The target is a DUF2653 domain-containing protein.

Target sequence: MRIQFDEQDIIDSVCVAIAARVNRGQVEGSEPQHVNDISLFFEETKGFSARGRLHYQEYFLNQQELIDAVALYLSAYYSFNAGRLLINLSWDEVAKKFSGEITVER

Starting nanobody binder, numbered sequentially along the chain: QWQLVESGGGLVQAGGSLRLSCTASGFTSSDYNNGWYRQTAGNEREWVAYIFVYGLTAYADSVKGRFTISRDNAKNTVYLQMNSLKPEDTAVYYCATADPITFRPISWGQGTPVTVSS

All structures and binding outcomes here are computed predictions, not measurements.

Binder Thr102, in CDR3, only grazes target Leu85. Is the effect of Thr102 to Trp on affinity positive, negative, or null?

Prediction: Strongly negative. The variant has no reliable binding pose, so its contacts are unknown. A bulky indole may not fit where the small threonine sits. The starting design remains the current lead.

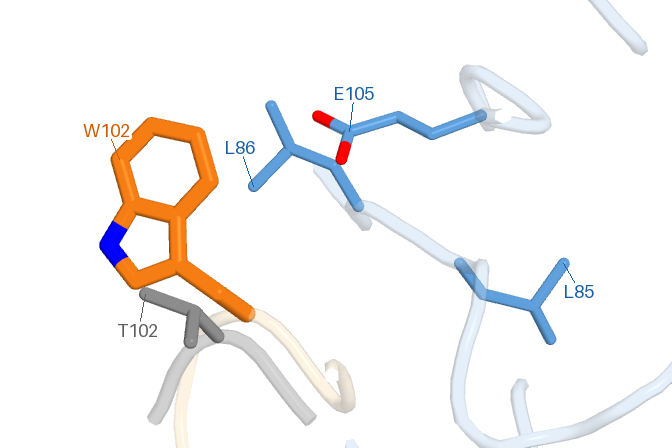
Binder Thr102 to Trp, with the old side chain in gray, the new one in orange, and target Leu85, Leu86 and Glu105 in blue. Throughout, dashed lines are the polar contacts of just the one model drawn; only those that persist from model to model count as bonds in the text.

Binder Tyr54, in CDR2, rests against target Gln64 and Glu65 on a helix. Does Tyr54 to Ser leave affinity intact?

Prediction: No, expected affinity drops sharply, and the binder cannot be placed with confidence. Serine keeps a hydroxyl but lacks the ring, which suggests that a broad surface against these polar side chains matters.

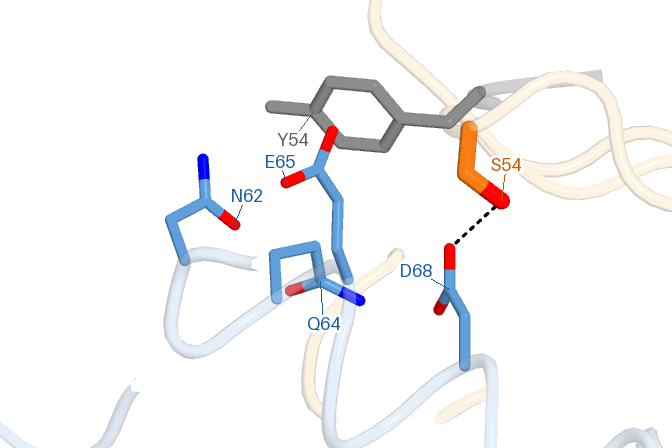
Binder Tyr54 to Ser, with target Asn62, Gln64, Glu65 and Asp68.

Binder Gly55, in CDR2, lightly brushes target loop residues Arg24 and Gly25. Does binding rise after Gly55 to Thr?

Prediction: No, modelled binding falls steeply, with no dependable pose. Such faint contacts do not explain the loss. CDR2 may need a backbone shape that glycine adopts more easily than threonine.

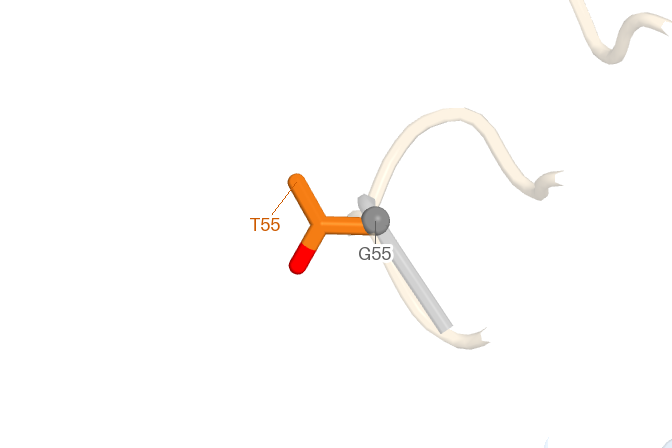
Binder Gly55 to Thr, with no target residue near enough to be drawn.

Binder Leu56, in CDR2, nestles against the target's helical residues Ala17, Ala20, Arg21 and Leu72. Does Leu56 to Met compromise binding?

Prediction: Yes, computed binding is severely compromised, and no convincing complex emerges. Methionine is also hydrophobic, but its longer, more flexible chain probably fits this largely nonpolar patch less snugly.

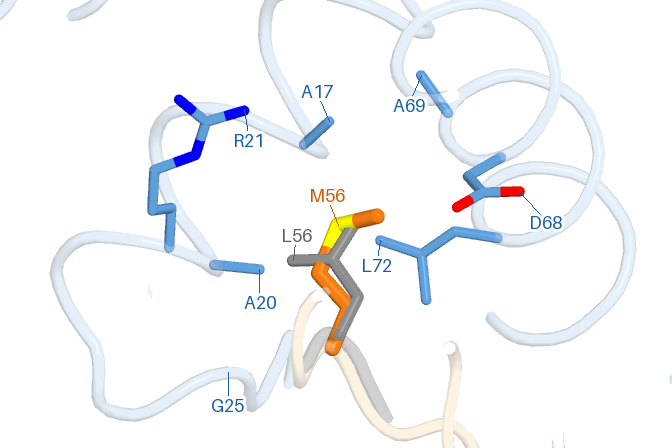
Binder Leu56 to Met, among target residues including Ala17, Ala20, Arg21 and Leu72.

The current lead still has Leu56 against that patch. How does Leu56 to Ile rate as a modification to binding?

Prediction: Very harmful, most likely. The binder's placement becomes uncertain. Isoleucine matches leucine in size but branches closer to the backbone, so shape appears to matter as well as hydrophobicity.

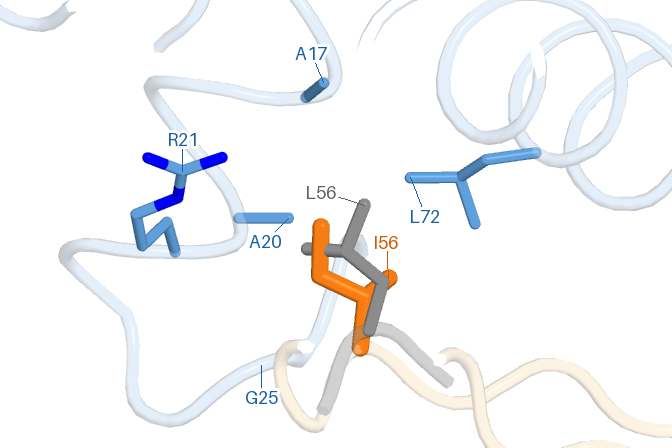
Binder Leu56 to Ile, with target Ala17, Ala20, Arg21, Gly25 and Leu72.

The same binder leucine spans the space from target Ala17 and Ala20 to Leu72. Is the effect of Leu56 to Ala on affinity positive, negative, or null?

Prediction: Negative, by a wide margin, with no trustworthy pose. A methyl group presumably leaves the space unfilled. Together with methionine and isoleucine, alanine points to a site closely matched to leucine.

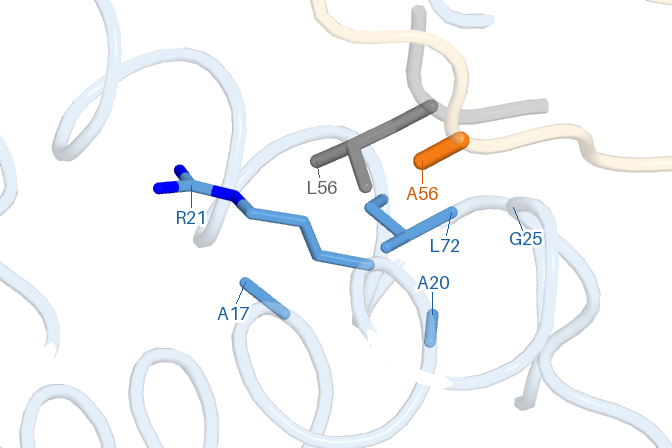
Binder Leu56 to Ala, with target Ala17, Ala20, Arg21, Gly25 and Leu72.

Binder Arg104, in CDR3, forms a salt bridge with target Glu105. Does Arg104 to Ser leave affinity intact?

Prediction: No, expected affinity drops greatly, and the complex is poorly defined. Serine has neither the charge nor the reach of arginine, so losing the salt bridge is the likely cause.

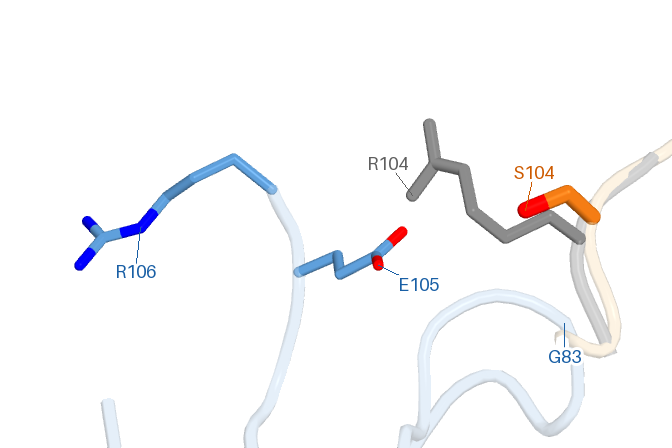
Binder Arg104 to Ser, with target Gly83, Glu105 and Arg106.

Binder Phe52, in CDR2, lies against target Asp68, Ala71 and Leu72 on a helix and Ala82 in a loop. Does binding rise after Phe52 to His?

Prediction: No, modelled binding falls a long way, leaving no clear docking position. Histidine is aromatic too, but its smaller, more polar ring is probably a poor partner for the alanines and leucine.

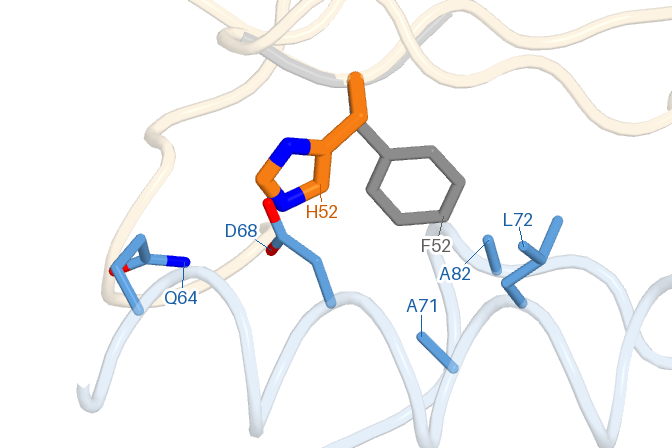
Binder Phe52 to His, overlaid on the current lead's pose, with target Gln64, Asp68, Ala71, Leu72 and Ala82.

In the binder, Tyr54 meets target Gln64 and Glu65, Gly55 skims target Arg24 and Gly25, Leu56 covers the nonpolar patch, and Arg104 pairs with target Glu105. Does combining Tyr54 to Trp, Gly55 to Arg, Leu56 to Val and Arg104 to Asn compromise binding?

Prediction: Yes, computed binding is badly compromised, and no new contacts can be assigned. No single substitution can be blamed, although the earlier variants make the losses of glycine, leucine and arginine all plausible contributors.

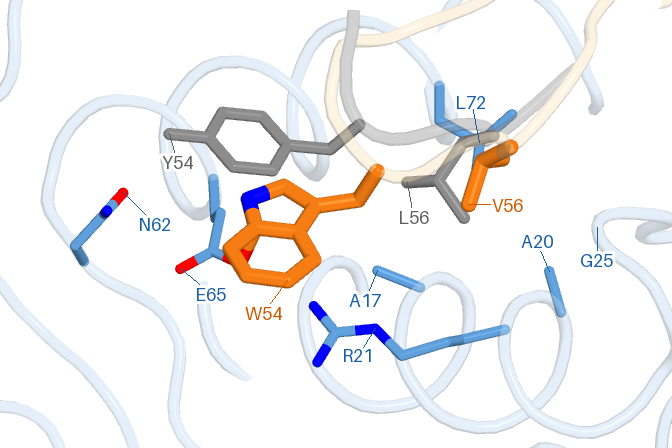
Binder Tyr54 to Trp and Leu56 to Val, with target residues including Ala17, Ala20, Arg21, Glu65 and Leu72.

Binder Thr57, in CDR2, hydrogen-bonds to the backbone of target Gly25 through both its own backbone and its side chain. How does Thr57 to Asp rate as a modification to binding?

Prediction: Very harmful, most likely, with no credible bound arrangement. Aspartate's carboxylate cannot donate a hydrogen bond, and its charge may be costly to hold against the target's backbone.

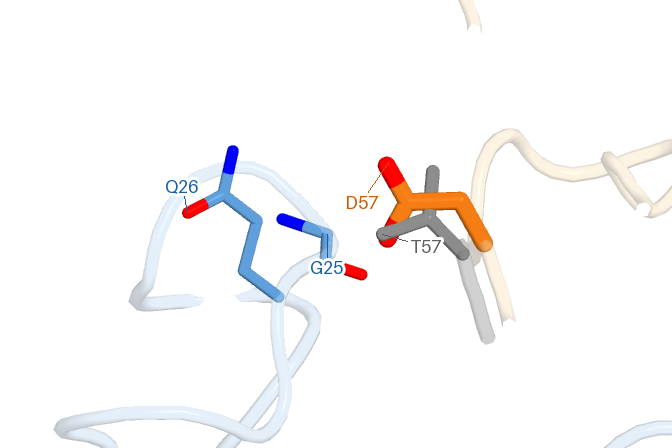
Binder Thr57 to Asp, with target Gly25 and Gln26.

The current lead keeps Thr57 and its hydrogen bonds to target Gly25. Is the effect of Thr57 to Ser on affinity positive, negative, or null?

Prediction: Positive. Serine makes the same hydrogen bonds, so the contacts do not explain the gain. A smaller, uncharged residue may sit more comfortably against this loop. The variant with Ser57 becomes the current lead.

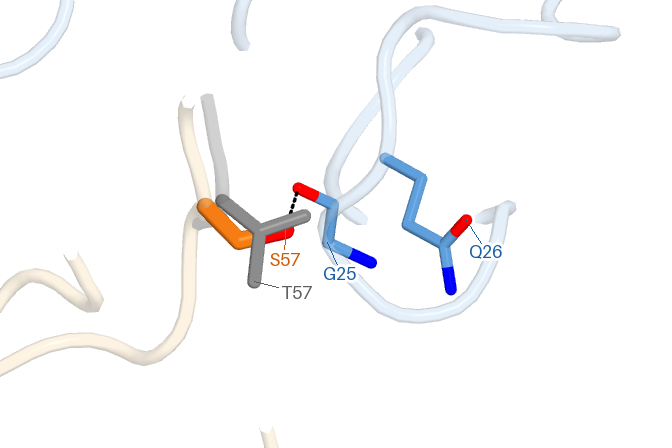
Binder Thr57 to Ser, with target Gly25 and Gln26.

Binder Tyr59, in CDR2, makes only glancing contact with target Gln26 and Ser75. Does Tyr59 to Asn leave affinity intact?

Prediction: No, expected affinity actually increases, and greatly. Asn59 merely brushes target Ser75, but contacts shift elsewhere. In the binder's framework, Tyr37 gains a hydrogen bond to target Asn81, and Trp47 settles against target Ser75 and Ser79. Hydrogen bonds from binder Tyr54 to target Asn62 and from binder Asp61 to target Ser79 are lost, as is the packing of binder Phe103 against target Gly83.

Removing a large, little-used ring may let the framework seat itself better. This variant becomes the current lead, carrying Ser57 and Asn59.

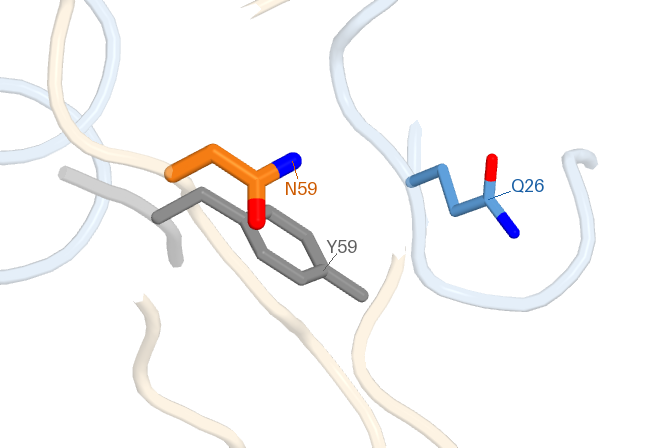
Binder Tyr59 to Asn, with target Gln26.

In the binder's CDR2, Tyr54 leans on target Gln64 and Glu65, and Ser57 hydrogen-bonds to target Gly25. In CDR3, the Pro100 backbone hydrogen-bonds to target Gln64, and Phe103 presses against target Ile67, Asp68 and Ala71. Does binding rise after Tyr54 to His, Ser57 to Ala, Pro100 to Ile and Phe103 to His together?

Prediction: Yes, modelled binding rises. His54 still rests on target Glu65, Ala57 keeps only the backbone hydrogen bond to target Gly25, and Ile100 retains the backbone bond to target Gln64. His103 hydrogen-bonds to target Asp68 and the Leu85 backbone, and lies against Gly83. Elsewhere, binder Tyr37 and Tyr50 gain packing against target Asn81 and Gly83 respectively, and binder Arg104 gains a hydrogen bond to the backbone of target Arg106.

The polar ring at position 103 may suit the nearby acid and backbone, but no substitution can be credited alone. A hydroxyl at position 57 appears dispensable in this setting. All four substitutions pass into the current lead.

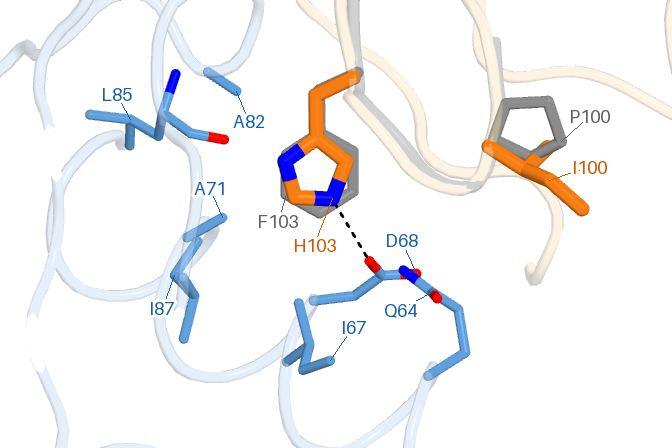
Binder Phe103 to His and Pro100 to Ile, with target residues including Gln64, Ile67, Asp68, Ala71 and Leu85.

Binder Phe52 now contacts target Asp68, Ala71 and Leu72. Does Phe52 to Ser compromise binding?

Prediction: Yes, computed binding suffers heavily, and the pose is unresolved. Small, polar serine probably leaves this helix face uncovered. Like histidine at this position, it suggests a need for a large nonpolar side chain.

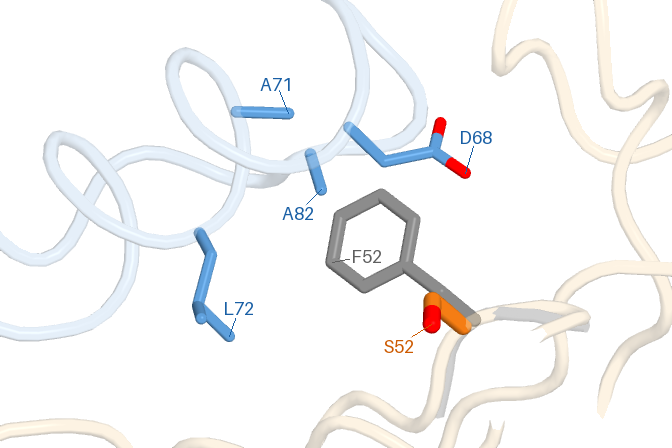
Binder Phe52 to Ser, with target Asp68, Ala71, Leu72 and Ala82.

In the binder's CDR2, Tyr50 covers target Ala82 and Gly83, and Ala58 sits against target Ser75 and Ala76. In CDR3, Ile101 grazes target Gln64, and Pro105 rests on target Gly83. How does the combination of Tyr50 to Val, Ala58 to Trp, Ile101 to Asp and Pro105 to Thr rate as a modification to binding?

Prediction: Very harmful, most likely. The variant cannot be reliably positioned. Tryptophan may crowd the target helix, while valine and threonine may loosen packing around target Gly83, but the effects cannot be separated.

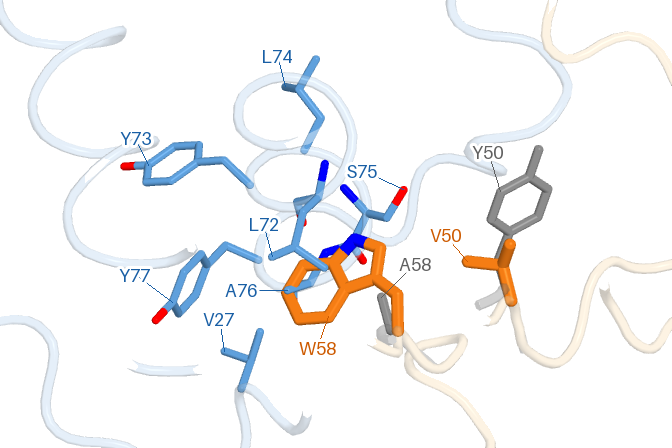
Binder Ala58 to Trp and Tyr50 to Val, overlaid on the current lead's pose, with target residues including Val27, Leu72, Ser75 and Ala76.

Binder Phe52 lies on target Asp68, Ala71 and Leu72, and binder Thr102 skims target Gly83, Leu85 and Leu86. Binder His103 hydrogen-bonds to target Asp68 and Leu85 and, like binder Pro105, contacts target Gly83. Is the joint effect of Phe52 to Lys, Thr102 to Trp, His103 to Leu and Pro105 to Trp on affinity positive, negative, or null?

Prediction: Strongly negative, with no dependable complex. Lysine brings charge to a mostly nonpolar surface, leucine cannot form histidine's side-chain hydrogen bonds, and the tryptophans add bulk. Any of these could contribute, and Thr102 to Trp is already unfavorable alone in the starting design. The current lead stands.

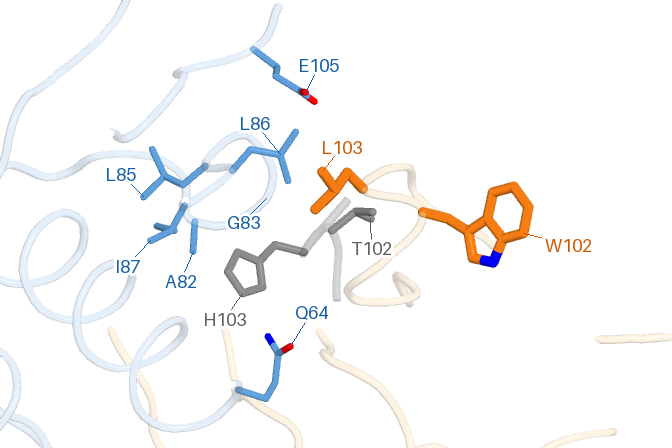
Binder His103 to Leu and Thr102 to Trp, overlaid on the current lead's pose, with target residues including Gly83, Leu85, Leu86 and Ile87.

The best design overall carries Tyr54 to His, Thr57 to Ala, Tyr59 to Asn, Pro100 to Ile and Phe103 to His. It is predicted to bind far better than the starting design, with a confidently modelled interface.

Final sequence: QWQLVESGGGLVQAGGSLRLSCTASGFTSSDYNNGWYRQTAGNEREWVAYIFVHGLAANADSVKGRFTISRDNAKNTVYLQMNSLKPEDTAVYYCATADIITHRPISWGQGTPVTVSS

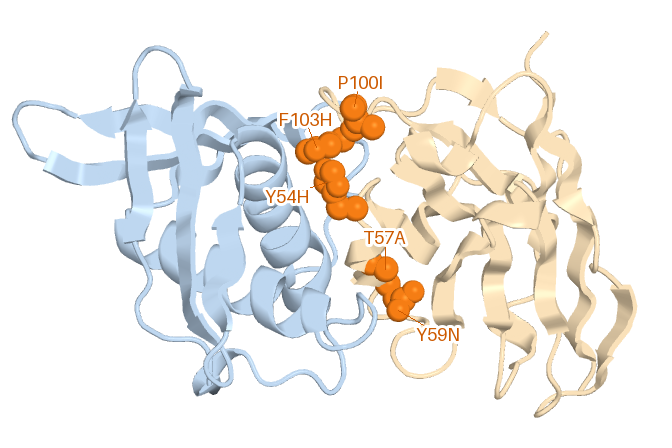
The whole final complex, with the target in pale blue, the binder in pale orange, and side chains that differ from the start as orange spheres.

Against this target, the predictions favor closely fitted nonpolar side chains in the binder's CDR2: phenylalanine at 52 against target Ala71 and Leu72, and leucine at 56 against the patch around target Ala17 and Ala20. Nearby, they favor a ring at 54, glycine at 55, a small neutral residue at 57 with its backbone bonded to target Gly25, and asparagine over tyrosine at 59. Binder Tyr37, Trp47 and Tyr50 supply aromatic contacts along the target loop from Ser79 to Gly83.

In CDR3, the predictions favor arginine at 104 for the salt bridge to target Glu105. Histidine at 103 offers hydrogen bonds to target Asp68 and the Leu85 backbone, though its support comes only from combined substitutions. They argue against shrinking or reshaping binder Leu56, placing polar residues at 52, using serine at 54 or 104, and introducing threonine at 55, aspartate at 57 or tryptophan at 102.